Scientist: How does a nanobody grip a surface that mixes oily side chains with charges of both signs? That is the problem posed by this site on a DUF1244 domain-containing protein from Erythrobacteraceae.

The target sequence is MSDTQDPLDMLPDDVAADAFRRLVRHLQHRHDAQNIDLMGLSGFCRNCLADWIRDAGYDGSKDQARELIHGMPMDEWKATRQTEATPEQLDRMKASVAKNA

The starting nanobody is QVQLVESGGGSVQAGGSLRLSCAASGYTLSDYSVGWFRQAPGKEREGVAALNDDLGYTYYADSVKGRFTVSLDNAKNTVYLQMNSLKPEDTALYYCAAMKGSYGEPLPVEEYAYWGQGTQVTVSA

Structure prediction before any mutation:
């Protein structure tokens, strides 16, 4: 019997949800990790996770989703955690995002 | 549906300043990556400046660095392009544009899906 089901789909929803919440809390703790650097390394960041929960059905606004993922209002995040991107960070992000297709 | 309306174009002598505005309706601009482009007669459309507030960057073409500044007023859902020290070479039809994705690349013209009608900037020698 052949079954081509993606093994990730076999992960129970409650296990996946608990792991996702752990991921988000970890990223909230690591406020030193800039979103532009996460983009440069892996092609996604906290803003992407906020978009993904909205794609999955969270009915809050963009700002509400971003607050949920960041653990604080976005105005506070931008004022207290986010730094201005350097040219090098921007170049790394541009190269990384090009690989997302 | 996103609608973008540029304003603030006009004629100015070299060395002068203009501020362009791009007002969005239908959707919130913070859901999009926003850029300014321009097209001179007989030339291809080129990227001028981009802003992504959620990643904390601004980007400028080399030809305008130090002279142009892009900014966003979230409360007014409006992006501005402040153009100082204008040169005749800056003469062009200026467009604002938006693409979906809060993490999009700056200024890849082919990826911008929504465009304004353009506002003319003419710089006399």

Colleague: It has to cover nonpolar patches without stranding polar groups, across several helices and a stretch of loop. All structures and binding changes here are computed, and no measurement confirms them. Numbering runs sequentially along each chain, without an antibody scheme.

Scientist: What does the replacement G104F do in the binder's CDR3?

Colleague: It is expected to hurt. The glycine only grazes target M93, and with phenylalanine the complex has no reliable pose. A large ring may be hard to accommodate here, or the loop may need glycine's flexibility.

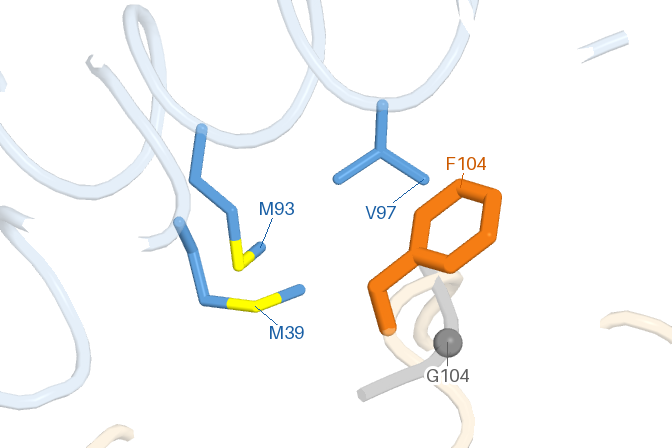
G104F is shown near target M39, M93 and V97, with the old side chain gray, the new one orange and target residues blue. Only one of the repeated predictions is pictured each time, with dashes for its possible hydrogen bonds; only those that persist from model to model count as bonds in the text.

Scientist: And L55K/Y57W in CDR2?

Colleague: That variant is predicted to bind worse. Binder L55 rests against target N35, I36 and M39, and Y57 against target L90 and M93. No dependable pose emerges afterward. Either a charge beside nonpolar residues or the larger ring could be responsible.

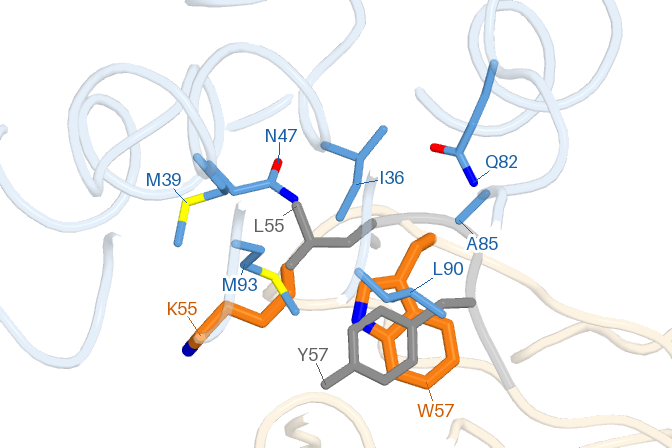
L55K/Y57W is shown with target I36, M39, L90 and M93.

Scientist: What about G56L, between those positions?

Colleague: A predicted loss, with the binding geometry left uncertain. Binder G56 forms a backbone-to-backbone hydrogen bond with target A85. A branched, oily side chain may be a poor neighbor for the polar loop there.

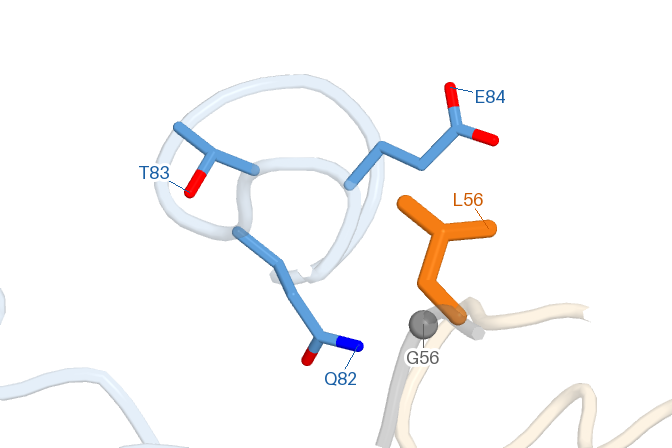
G56L is shown beside target Q82, T83 and E84.

Scientist: How does D54S/L55G fare?

Colleague: It is expected to be a far weaker binder. Binder D54 makes salt bridges to target K62, R66 and K78, and a backbone hydrogen bond to target N47. The variant removes both that charge and leucine's packing surface. It has no trustworthy pose, and the two effects cannot be separated.

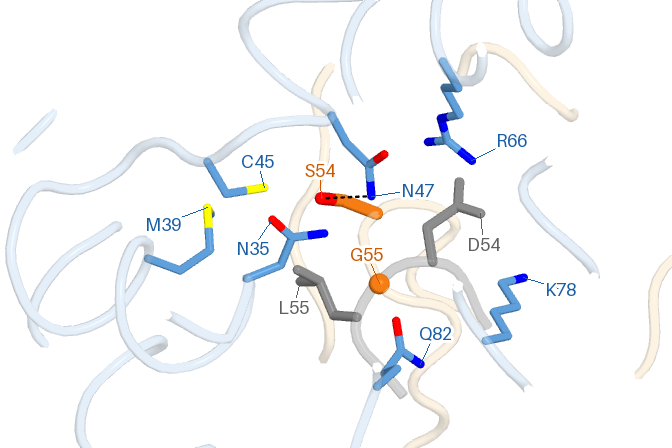
D54S/L55G is shown with target N35, M39, N47, R66 and K78.

Scientist: What happens with Y59E, also in CDR2?

Colleague: It is predicted to bind better and becomes the parent sequence. Tyrosine lies against target L90; glutamate keeps that contact and adds a salt bridge to target K94, the likely source of the benefit. Elsewhere, binder D31 pairs with target R66 but also approaches the like-charged target D63, and binder Y32 settles against target K62. Binder S30 loses its hydrogen bond to K62, and P106 leaves target L90.

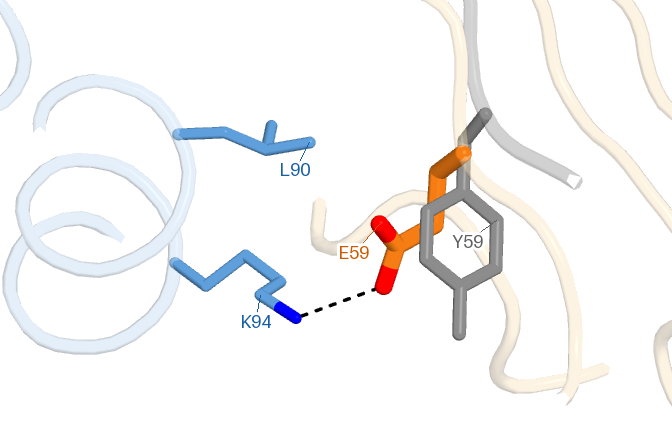
Y59E is shown with target L90 and K94.

Scientist: On that parent sequence, what does L55Q do?

Colleague: It is expected to hurt. Glutamine retains leucine's contact with target M39 but gives up N35 and I36. New packing elsewhere, including binder D54 against target M74, does not compensate. The patch seems to prefer a nonpolar partner.

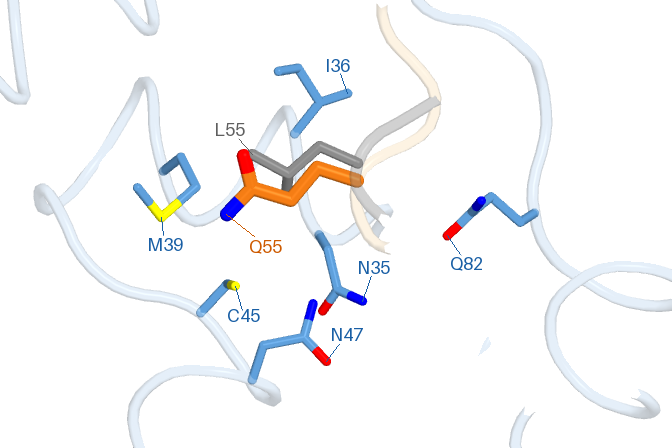
L55Q is shown with target N35, I36 and M39.

Scientist: And L55E?

Colleague: A large predicted loss, and the model cannot place the binder with confidence. Putting a carboxylate against target I36 and M39 would probably strip it of water without offering an opposite charge.

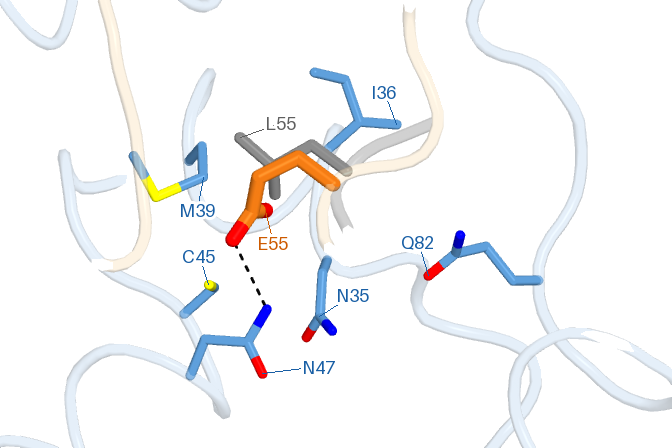
L55E is shown near target N35, I36, M39 and N47.

Scientist: What about Y32W/D54E, spanning CDR1 and CDR2?

Colleague: Predicted binding is about the same, so the parent sequence stays. Tryptophan leans on target K62 as tyrosine does. Glutamate keeps aspartate's salt bridge to target R66 but drops the one to K78, while binder D31 switches its bridge from R66 to K62. The charges rearrange without evident benefit.

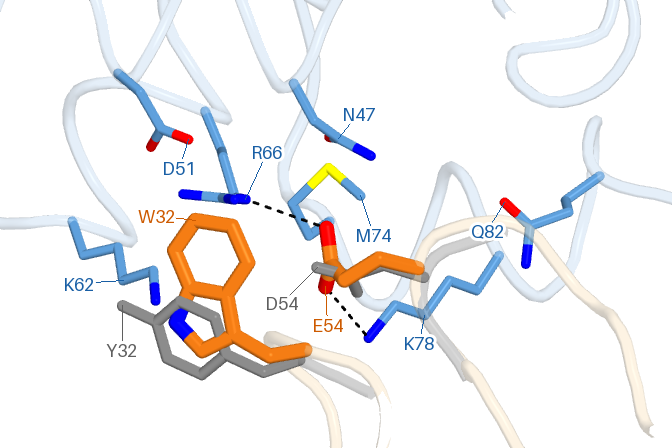
Y32W/D54E is shown with target K62, R66 and K78.

Scientist: How does CDR3 take Y103L/G104R?

Colleague: The variant is predicted to bind far more weakly and lacks a credible pose. Binder Y103 covers target M39 and C48, while G104 brushes target M93 and V97. Losing the flat ring could be costly, as could placing a long, charged side chain near those nonpolar residues.

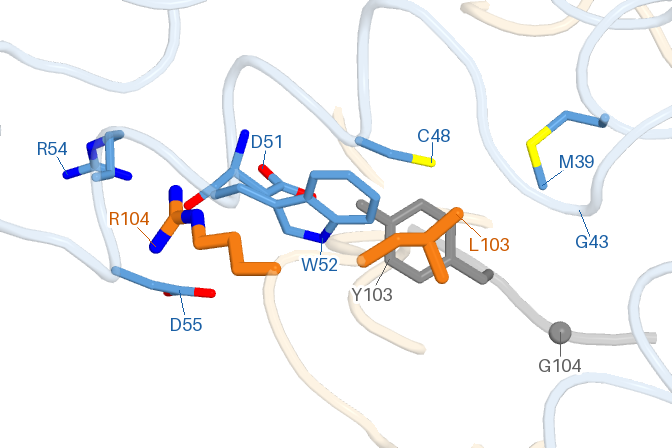
Y103L/G104R is laid onto the earlier design's pose, near target M39, C48, D51 and W52.

Scientist: And T58L/Y103W?

Colleague: It is expected to be a weaker binder. Position 58 in CDR2 hardly reaches target L90 with either side chain, and tryptophan meets target M39 and C48 just as tyrosine does. The contacts do not explain this result.

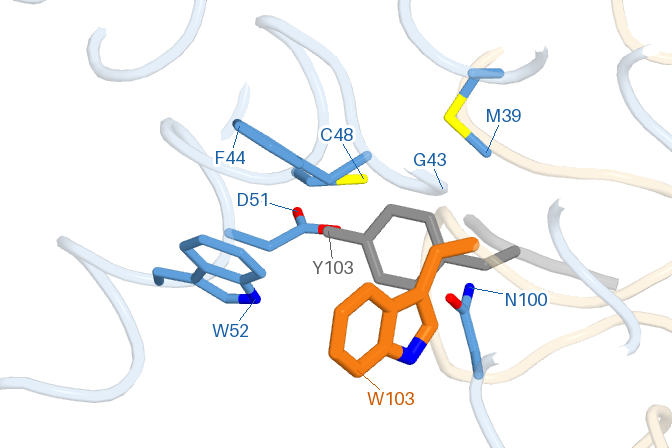
Y103W is shown with target M39, C48 and W52.

Scientist: What does S30A/G104F do?

Colleague: It is predicted to bind worse. Serine and alanine alike only skim target K78. Phenylalanine sits against target C48, whereas glycine lies near M93 and V97, and binder Y32 loses its packing on target K62. Given the earlier result for G104F alone, the ring is the likelier cause.

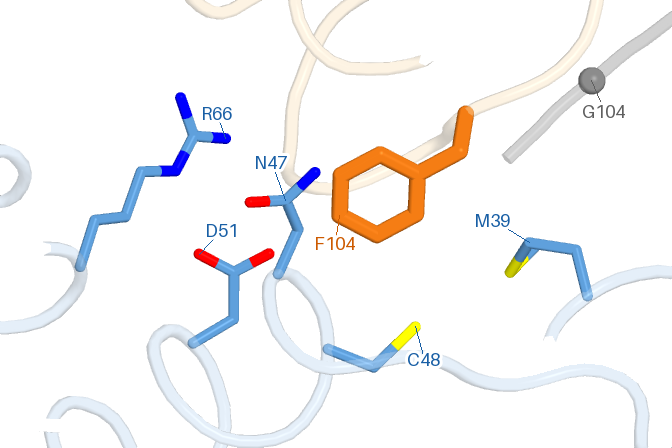
G104F is shown near target M39, N47 and C48, with the old binder laid onto the new pose.

Scientist: What about D54A/G56N in CDR2?

Colleague: A predicted gain, and both replacements enter the parent sequence. Alanine gives up aspartate's salt bridges to target R66 and K78 but makes a backbone hydrogen bond to target N47. Asparagine preserves glycine's backbone bond with target A85, lies along target Q82, T83 and E84, and hydrogen-bonds to the T83 backbone. Binder D31 also gains a salt bridge to target K62 and a backbone bond to R66, and binder Y32 bonds to target D51. An amide plausibly suits that polar loop better than leucine does, though neither replacement is assessed alone.

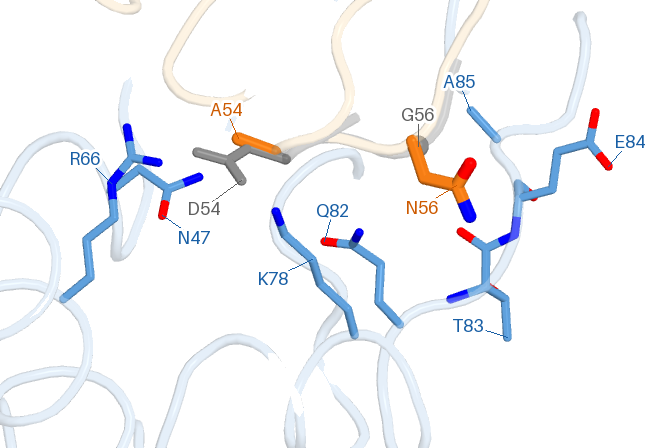
D54A/G56N is shown with target N47, R66, Q82, T83, E84 and A85.

Scientist: And D31Y/Y103F?

Colleague: It is predicted to bind more tightly, so both are carried forward. Binder D31 bridges to target K62 and R66 but sits close to the negative target D63. Tyrosine packs along all of them, hydrogen-bonds to D63 and keeps the backbone bond to R66, trading the salt bridges for broader packing without the repulsion.

In the preceding parent sequence, binder Y103 lies against target C48, W52 and N100, hydrogen-bonding to W52. Phenylalanine, lacking the hydroxyl, nestles against target M39, N47 and C48. Binder S102 loses a hydrogen bond to target D51. Either replacement could account for the benefit.

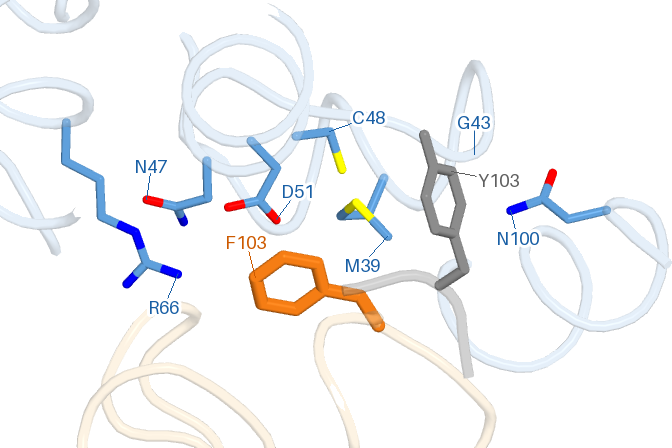
Y103F is shown with target M39, N47, C48 and N100.

Scientist: How does A54Q/E105D fare?

Colleague: It is expected to hurt greatly. Glutamine presses on target R66, and alanine's backbone bond to target N47 disappears. In CDR3, aspartate packs against target K94, which glutamate only brushes. Binder Y31 loses its backbone bond to R66, and Y32 its packing on target D51 and K62. Glutamine may be unsettling CDR1, but the similarly sized glutamate is tolerated in an earlier variant, so bulk alone is a doubtful explanation.

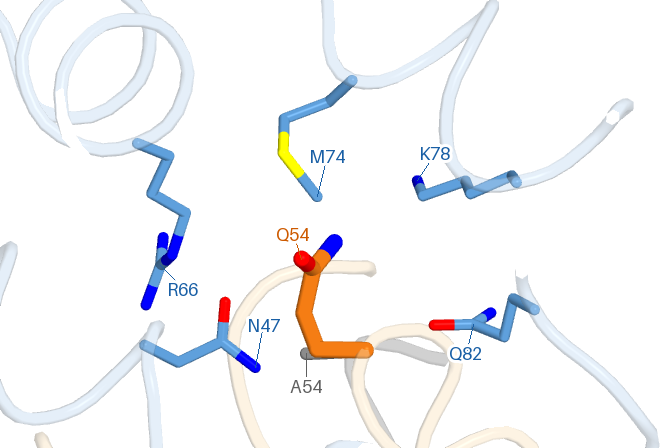
A54Q is shown with target N47, R66 and K78.

Scientist: What does S102N do in CDR3?

Colleague: Predicted binding is essentially unchanged, and serine stays. Neither side chain holds a lasting contact with the target, which probably explains the indifference. Binder E105 gains packing against target A98 without apparent effect.

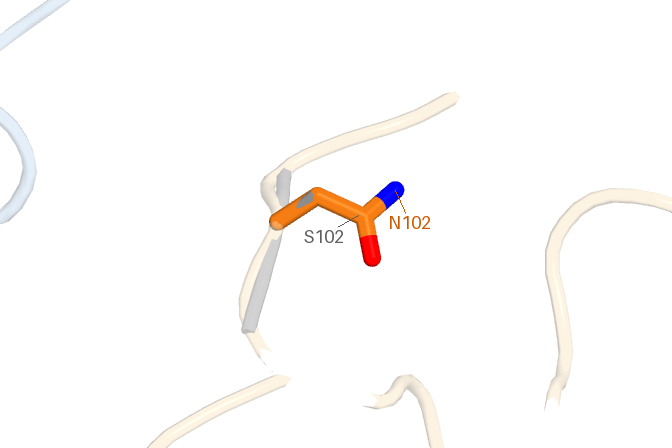
S102N is shown, with no target residue close enough to draw.

Scientist: And Y57R/F103Y?

Colleague: That variant is predicted to bind far worse, with no reliable pose. Arginine puts a charge where binder Y57 covers target L90 and M93, and tyrosine restores a hydroxyl to the ring lying on target M39, N47 and C48. Earlier parent sequences dock with Y103, so I suspect arginine more, though the pair cannot settle it.

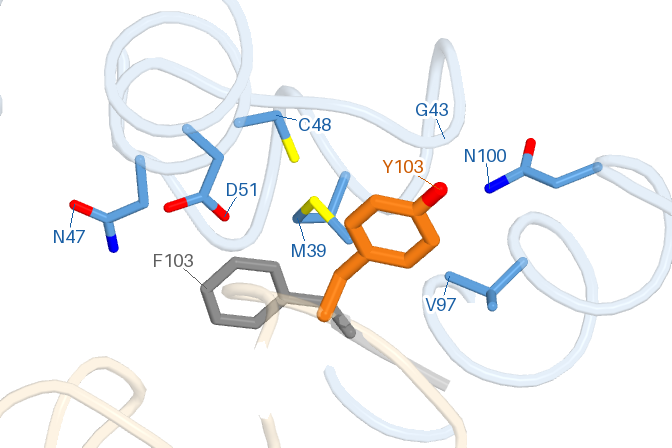
F103Y is shown with target M39, N47, C48 and D51.

Scientist: Which design comes out best overall?

Colleague: The one carrying D31Y/D54A/G56N/Y59E/Y103F. It is predicted to bind far better than the starting nanobody, and its modelled interface is a confident one.

Its sequence is QVQLVESGGGSVQAGGSLRLSCAASGYTLSYYSVGWFRQAPGKEREGVAALNDALNYTEYADSVKGRFTVSLDNAKNTVYLQMNSLKPEDTALYYCAAMKGSFGEPLPVEEYAYWGQGTQVTVSA

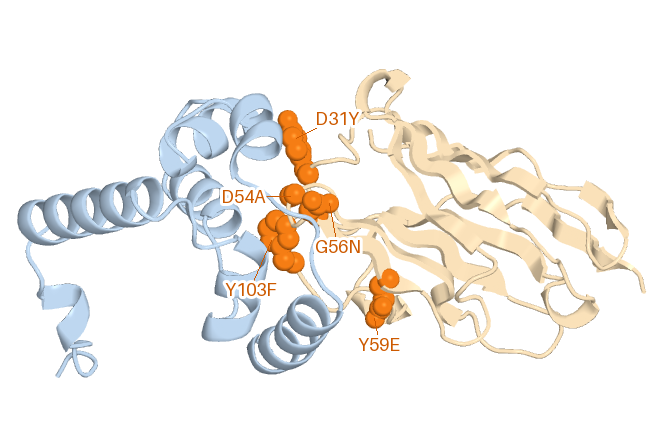
The whole final complex is shown, with the target pale blue, the binder pale orange and side chains that differ from the start as orange spheres.

Scientist: So what does this target want from a binder?

Colleague: The predictions favor nonpolar and aromatic cover for its oily patches: binder L55 on target I36 and M39, Y57 on L90 and M93, and F103 on M39 and C48. Around those, they favor well-matched polar partners. Binder E59 pairs with target K94, and D53 with target K78. A small alanine at binder position 54 accompanies N56, whose amide follows the target loop from Q82 to A85. In CDR1, Y31 and Y32 combine packing with hydrogen bonds around target D51, K62, D63 and R66.

They argue against polar or charged replacements at binder position 55, leucine at 56 and bulk at 104. Replacing Y57, or putting leucine or tryptophan at 103, also looks unfavorable, though that evidence comes only from paired replacements. Salt bridges need not all be preserved, since the favored design gives up those at binder positions 31 and 54 while gaining packing and hydrogen bonds.